# A nanobody against an archaeal N-acetyltransferase

The target was an N-acetyltransferase from Hadesarchaea archaeon.

Target sequence: MRVEKSREGNLQRYECWDTFTVAGFAVVRIDECVQILDINVRREWRGRGVGSGLLAAILDDFGDRRITAEVFEERLPWYERSGFRRVGEKGPLVVVEFSPSLTRKGASGNP

Starting nanobody, numbered sequentially along the chain: DVQLVESGGGLVQPGGSLRLSCAASESLFGYFMFAWYRQGPGEQRELVAVITYFGDAGYADSVKGRFTISRDNAKNMVYLLMSNLRPEDTAVYYCNRLSDPPWGQGTQVTVSS

Folding the sequences together gives this model.
């Protein structure tokens, strides 16, 4: 399976392909900070690392930026393992944030 | 930009049901989580239901078990089936993409005997 990227304006889409089918996708909006609008995996592909692969691709592209998302509470531990922290709530969703100053080693001076 | 048109509101007795519809005019419908919000008189707008592209849904505690959000990606439609309606459900209901609101005019739901 491979991840393909495409950009339209300030939106960037990631698609994880099986053969003929998108197994999962992610969409981010790029403004002053980066906002994950959705990471979604087909039911039959869940638990196989598709979502983690999509999040890793986002962090590879934007891990030097502040990233936010509004996510189901059940997904909070999954986001926390990738360096996000809970910063708020919005109805049935929790708000999470990735802050690059907290996730970089002090020895790293490269982008 | 996405244009969103809400419909299906009306006057209904307590215990009744309504189905709200939201038509999205833009091809970006399939990229986004969608949500239903409501705003009662003098109240702040609150998120009541959310749905992902592949159909996972979440609900505010105040509507859990009574409201059902669904979507038809082929028709660019999002729906809210409201059952066992109560007077406190009286509000203007709005649909929107999660995270970036242009707000439509909404659809009024009034629950009164």
């Amino acid at each position: 399976m491979r991840v393909e990227k495409s950009r339209e304006g300030n939106l960037q889409r990631y698609e994880c392909w099986d053969t003929f089918t998108v197994a999962g996708f992610a969409v981010v909006r790029i403004d002053e900070c980066v906002q994950i609008l959705d990471i979604n995996v087909r039911r039959e592909w869940r638990g196989r690392g598709v979502g983690s692969g999509l999040l890793a691709a986002i962090l590879d592209d934007f891990g030097d930026r502040r990233i936010t998302a509004e996510v189901f509470e059940e997904r909070l531990p999954w986001y926390e393992r990738s360096g996000f922290r809970r910063v708020g709530e919005k109805g049935p969703l929790v708000v999470v944030e990735f802050s690059p100053s907290l996730t970089r080693k002090g020895a790293s001076g490269n982008p | 930009d996405v244009q969103l048109v809400e419909s299906g509101g009306g006057l209904v007795q307590p215990g009744g049901s309504l189905r709200l519809s939201c038509a999205a005019s833009e091809s970006l419908f399939g990229y986004f989580m969608f949500a239903w919000y409501r705003q009662g008189p003098g109240e702040q707008r609150e998120l009541v239901a959310v749905i992902t592209y592949f159909g996972d849904a979440g609900y505010a505690d105040s509507v859990k078990g009574r409201f059902t959000i669904s979507r038809d990606n082929a028709k660019n439609m999002v729906y809210l089936l409201m059952s066992n309606l109560r007077p406190e459900d009286t509000a203007v209901y709005y649909c929107n993409r999660l995270s970036d609101p242009p707000w439509g005019q909404g659809t009024q739901v009034t629950v009164s005997s």

All structures here were computer models, and every effect on binding was predicted from them rather than measured.

## CDR1 and CDR2 against the target's strands

The first design, M33P/V50L, had a negative effect on predicted binding. Binder Met33 had rested against target Asp38, and binder Val50 against target Phe72 and Leu93. The variant could not be placed reliably on the target. Proline constrains the backbone and leucine needs more room than valine, so either could have been responsible. The starting sequence remained the running best.

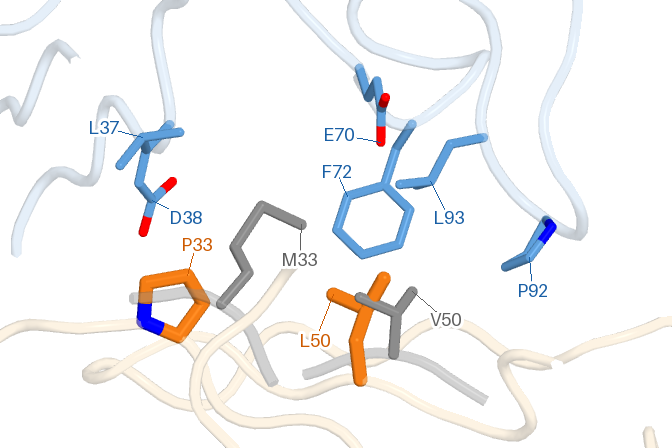
M33P/V50L near target Asp38, Phe72 and Leu93, with old side chains in gray, new ones in orange and target residues in blue. These views use one predicted model apiece and draw its polar contacts as dashes; the description keeps to bonds found in a majority of the models.

Versus the running best, Y31I/Y53M was predicted to bind far worse. Binder Tyr31 in CDR1 had lain against target Arg13 and Val27, and binder Tyr53 in CDR2 against target Phe25. Neither replacement offered a flat ring to cover these strand residues, which may have mattered, but the model settled on no dependable arrangement.

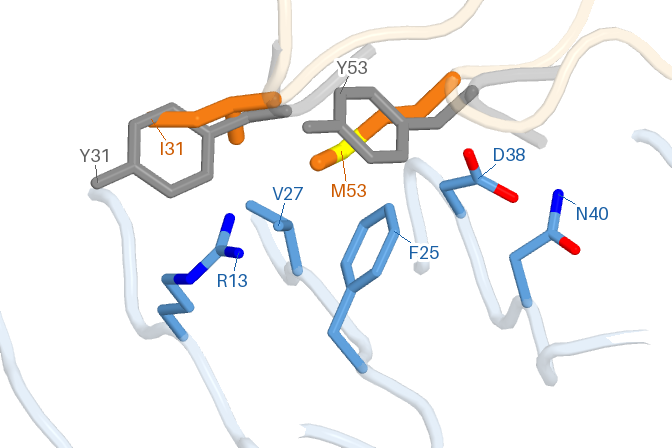
Y31I/Y53M with target Arg13, Phe25 and Val27.

The modelled interaction suffered with F32Y. Binder Phe32 had sat against target Leu11 and Leu37, whereas the tyrosine only grazed Leu11 and Asp38. The added hydroxyl was probably a poor match for a patch made of leucines.

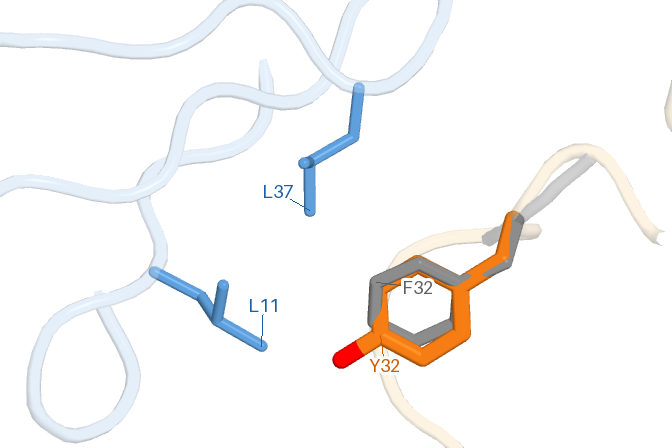
F32Y beside target Leu11 and Leu37.

With V50F/T52L, predicted binding deteriorated sharply. Binder Val50 and Thr52 had both touched target Phe72, and the threonine had also hydrogen-bonded to target Asn40. The replacements added bulk at both positions and removed that hydroxyl. Crowding was a plausible cause, though the resulting complex was too uncertain to show it.

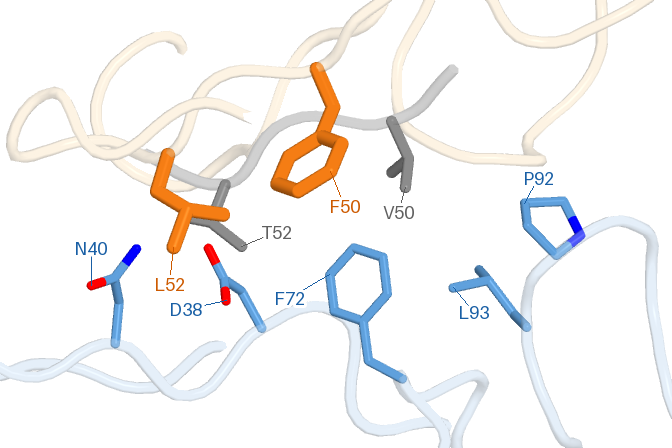
V50F/T52L with target Asn40, Phe72 and Leu93.

## CDR2 along Phe25, Asn40 and Phe72

Predicted affinity after Y53D was greatly reduced, and no convincing binding geometry emerged. The replacement took away the binder's ring against target Phe25 and introduced a short, charged side chain. A carboxylate would cover that phenyl ring poorly and might also be repelled by nearby target Asp38.

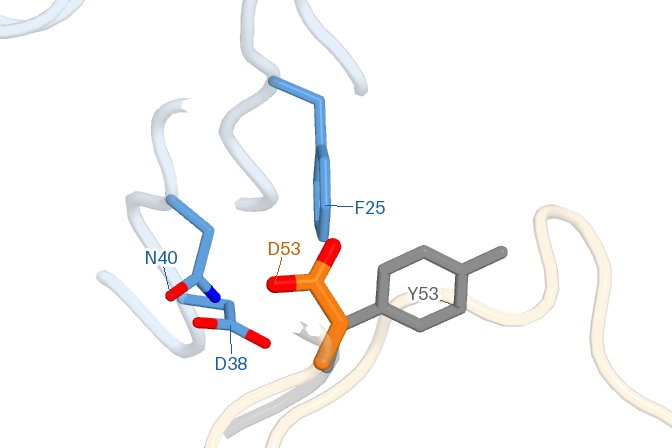
Y53D with target Phe25, Asp38 and Asn40.

The effect of F54Y on computed binding was neutral. Like the phenylalanine, binder Tyr54 lay across target Phe25, Asn40, Val41 and Arg42 and made a backbone hydrogen bond with Asn40. Elsewhere, binder Phe29 picked up contacts with target Glu8, Leu11 and Arg13, to no net advantage. The hydroxyl seemed to be tolerated, but the replacement was not carried forward.

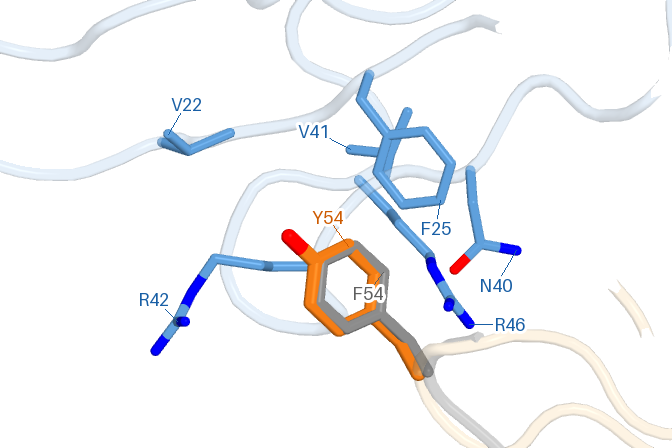
F54Y with target Phe25, Asn40, Val41 and Arg42.

Versus the running best, T52D was expected to bind worse. Binder Thr52 had combined a hydrogen bond to target Asn40 with nonpolar contact to Phe72. Aspartate lacks threonine's methyl group and would bring a charge close to target Asp38. Either might explain the loss, but the model gave no trustworthy placement to check.

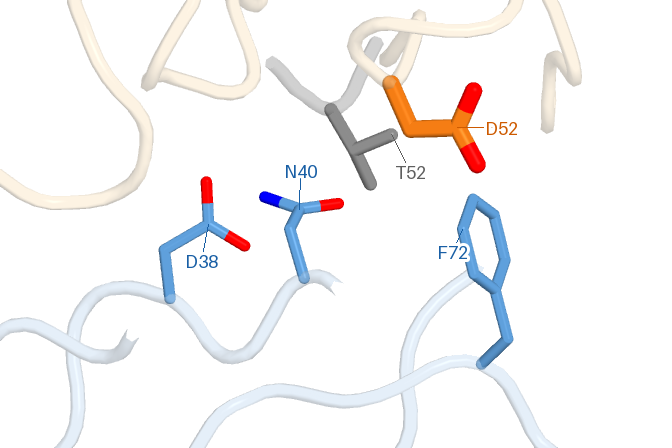
T52D with target Asp38, Asn40 and Phe72.

The modelled interaction benefited from G58A, which became the running best. Binder Gly58 had only brushed target Phe72 and Pro92, while alanine made proper contact with both. Its methyl group apparently filled a small gap against these nonpolar rings, and it may also have steadied the backbone.

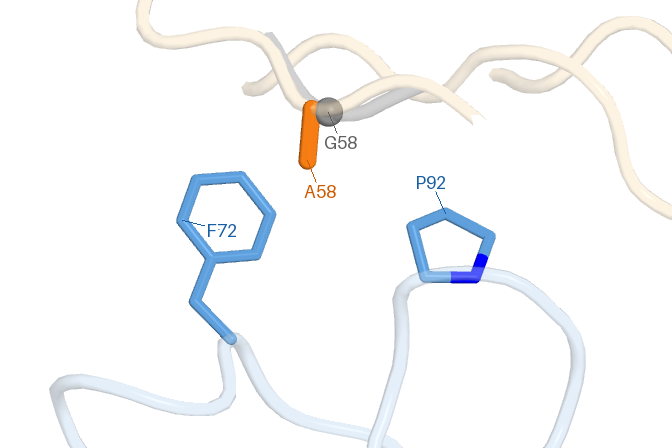
G58A beside target Phe72 and Pro92.

With Y53R, predicted binding deteriorated relative to the new running best. The arginine still reached target Phe25, but neighboring binder Phe54 lost its backbone hydrogen bond with target Asn40. Together with the aspartate result, this suggested that the site preferred an uncharged ring to a charge of either sign.

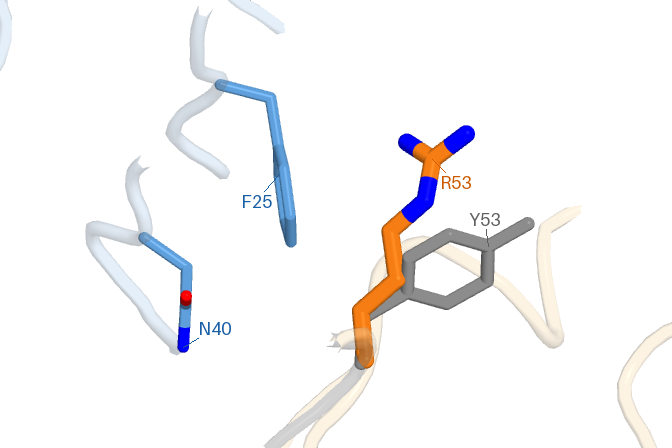
Y53R with target Phe25 and Asn40.

Computed affinity after V50M was much reduced, and the variant found no well-defined position on the target. This time the change at binder position 50 stood alone. Methionine is hydrophobic, like valine, so its greater length was the likely problem against target Phe72 and Leu93. That reading also fitted the earlier designs containing leucine or phenylalanine there.

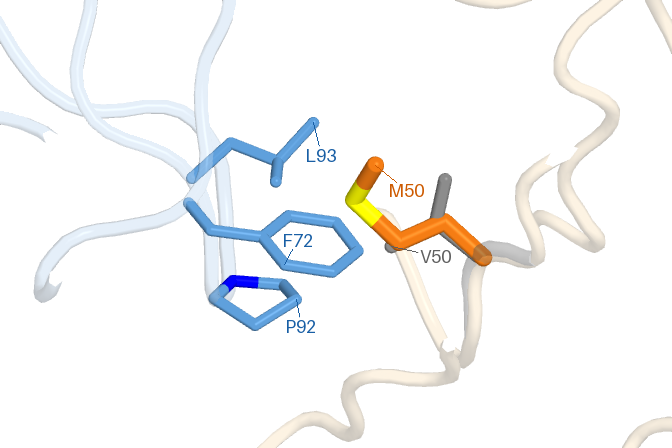
V50M, laid onto the earlier design's pose, with target Phe72, Pro92 and Leu93.

## The surface around Asp38 and Glu70

The effect of M33R on predicted binding was positive, and it joined G58A in the running best. Binder Arg33 kept methionine's contact with target Asp38 and added hydrogen bonds to the backbone of target Leu37 and Glu70. Binder Asp56 also gained a hydrogen bond to target Asn40. Arginine's reach and its ability to donate hydrogen bonds to backbone carbonyls probably explained the gain, and its charge would suit the acidic surroundings, although no salt bridge was seen.

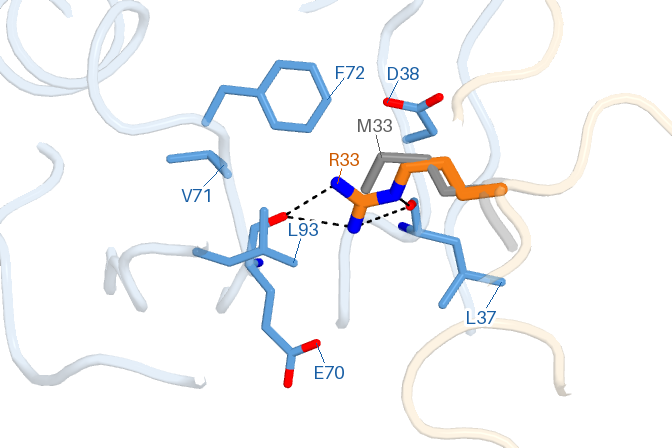
M33R with target Leu37, Asp38 and Glu70.

Versus that running best, R33L/S99T was predicted to bind far worse. Binder Leu33 still touched target Asp38 but could not make arginine's hydrogen bonds. In CDR3, Ser99 had only skimmed target Arg29, Gln35 and Glu70, whereas Thr99 met Leu37. Farther away, binder Tyr31 lost a hydrogen bond to target Glu15, binder Phe32 its contact with Leu11, and binder Tyr53 a backbone hydrogen bond with Asn40. Removing the arginine was a likely contributor, but the threonine's share could not be separated.

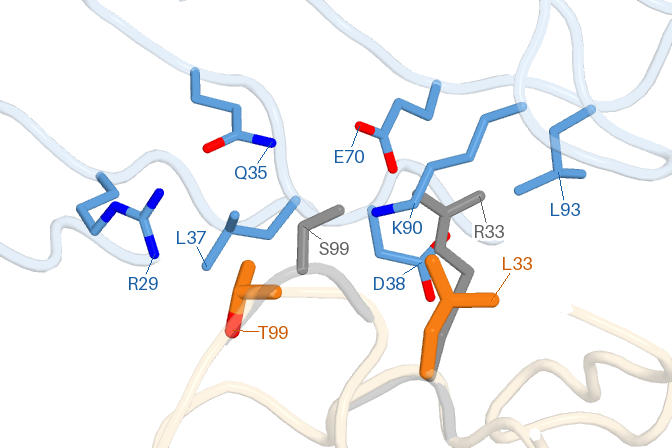
R33L/S99T with target Arg29, Gln35, Leu37, Asp38 and Glu70.

## The aromatic residues and their neighbors

The modelled interaction benefited from Y53F/F54Y, and both replacements entered the running best. Binder Phe53 stayed against target Phe25, though without Tyr53's backbone hydrogen bond to Asn40. Binder Tyr54 retained the phenylalanine's contacts and added a backbone hydrogen bond with target Arg43, in a helix. Shifting the hydroxyl from one ring to the next may have let the loop seat better. F54Y alone had been neutral in an earlier background and Y53F was never tried alone, so the credit belonged to the pair.

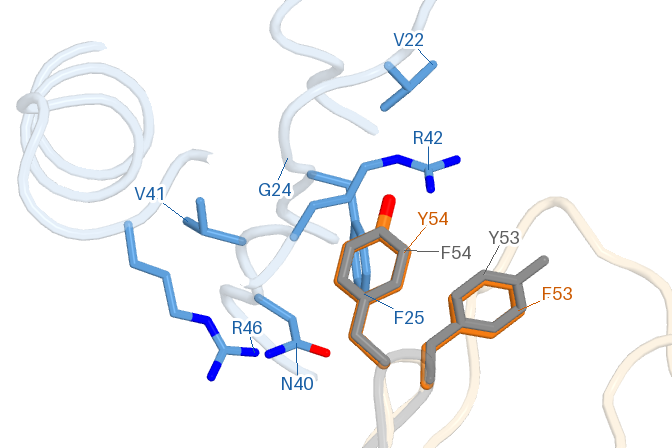
Y53F/F54Y with target Phe25, Asn40, Val41 and Arg42.

With Y31M, predicted binding deteriorated. In the running best, binder Tyr31 lay against target Arg13 and Phe25 and hydrogen-bonded to Glu15. Methionine kept only the Phe25 contact, and binder Tyr54 lost its bond with target Arg43. A thin, flexible side chain seemed unable to cover this surface as a ring did.

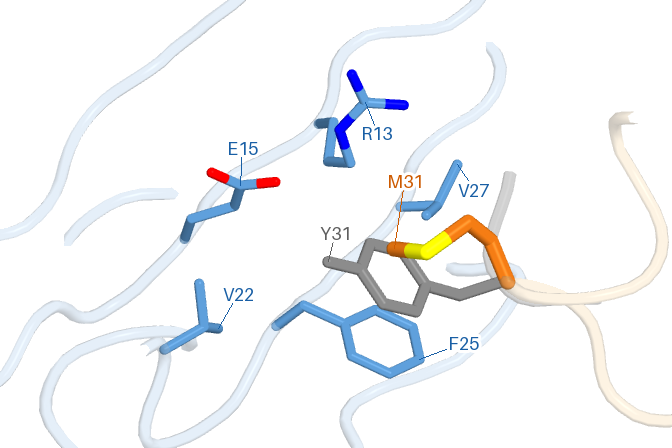
Y31M with target Arg13, Glu15 and Phe25.

Expected affinity after G30S/D56S was greatly reduced. Binder position 30 remained peripheral, just reaching target Phe25 instead of Val27. Binder Ser56 still touched target Phe72 but lacked aspartate's salt bridge to Arg46 and hydrogen bond to Asn40. The bonds from binder Tyr31 to Glu15 and binder Tyr54 to Arg43 also disappeared, while binder Phe32 gained contact with Leu37. The lost charge pair was the obvious suspect, although replacing the glycine could also have distorted CDR1.

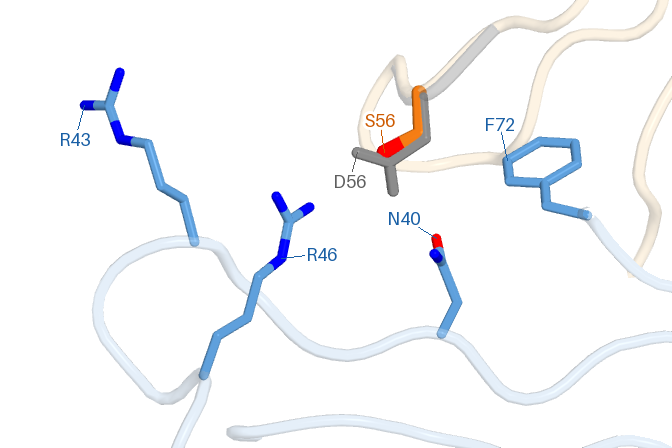
D56S with target Asn40, Arg43, Arg46 and Phe72.

The effect of F32W on predicted binding was neutral, and it was not kept. Binder Phe32 by then made only light contact with target Leu11 and Leu37, and tryptophan engaged both more fully. Binder Tyr54, however, lost its bond with target Arg43, perhaps offsetting the gain. Since the larger ring was tolerated, tyrosine's earlier difficulty here probably came from its hydroxyl rather than its size.

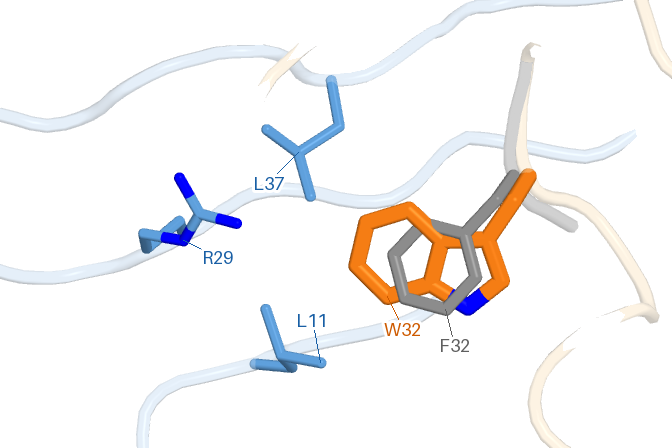
F32W with target Leu11, Arg29 and Leu37.

Versus the running best, Y31W/V50A was predicted to bind about equally well and was not adopted. Binder Trp31 gave up target Glu15 and Phe25 but spread over Glu8, Leu11, Arg13 and Val27. Binder Ala50 kept target Phe72 and lost Leu93. In CDR1, Leu28 gained contact with target Glu8 and Phe32 with target Leu37. In CDR2, Tyr54 lost its bond with target Arg43, Asp56 its bond with target Asn40, and Ala58 its contact with target Pro92. Gains in one loop may have balanced losses in the other, so neither replacement could be called neutral on its own.

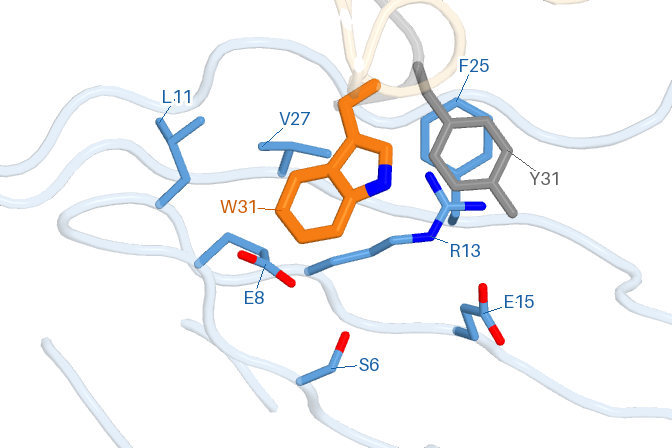
Y31W with target Glu8, Leu11, Arg13, Glu15 and Val27.

The modelled interaction suffered with Y31R. Binder Arg31 exchanged tyrosine's hydrogen bond to target Glu15 for a salt bridge and touched target Arg13, Val22 and Phe25, while binder Thr52 gained contact with Asn40. But the new positive charge sat close to that of target Arg13. Repulsion, along with the loss of the ring, probably outweighed the salt bridge.

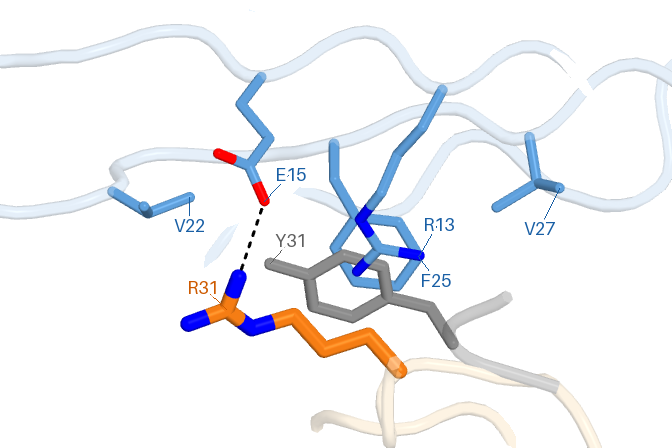
Y31R with target Arg13, Glu15, Val22 and Phe25.

## The interface as a whole

The best design overall carried M33R/Y53F/F54Y/G58A. It was predicted to bind far better than the starting nanobody, and its interface was modelled with confidence.

Final sequence: DVQLVESGGGLVQPGGSLRLSCAASESLFGYFRFAWYRQGPGEQRELVAVITFYGDAAYADSVKGRFTISRDNAKNMVYLLMSNLRPEDTAVYYCNRLSDPPWGQGTQVTVSS

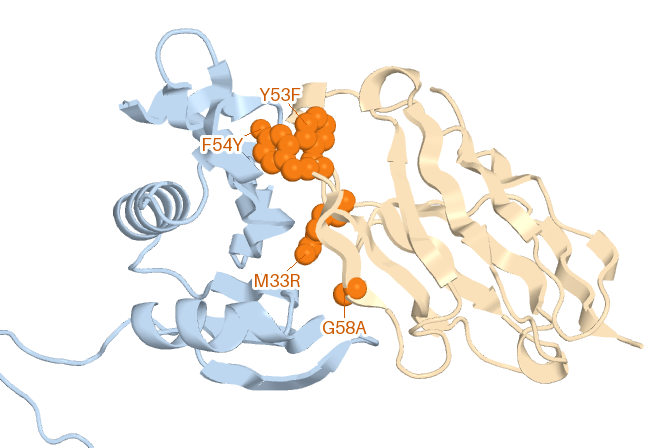
The whole final complex, with the target in pale blue, the binder in pale orange and side chains that differ from the start as orange spheres.

In CDR1, the predictions favored rings against the target's strands. Binder Phe29 covered target Ser6 to Glu8, Leu11 and Arg13, though it was never varied. Position 31 suited tyrosine, which could lie against Arg13 while bonding to Glu15, and position 32 accepted phenylalanine or tryptophan near the target's leucines. Position 33 did best with arginine, reaching the target backbone at Leu37 and Glu70.

In CDR2, they favored Phe53 and Tyr54 against target Phe25, with Thr52 and Asp56 bonding to target Asn40 and Asp56 pairing with Arg46. The nonpolar patch of target Phe72, Pro92 and Leu93 was best served by compact side chains, Val50 and Ala58. Binder Leu47 and Leu98 completed that patch and binder Asp100 formed a salt bridge with target Arg29, but none of these was tested.

The predictions argued against side chains larger than valine at binder position 50, aspartate at 52, either charge at 53, tyrosine at 32, and giving up the ring at 31, including for a positive charge beside target Arg13. They also counseled caution in removing Arg33 or Asp56, though those losses were seen only alongside other replacements.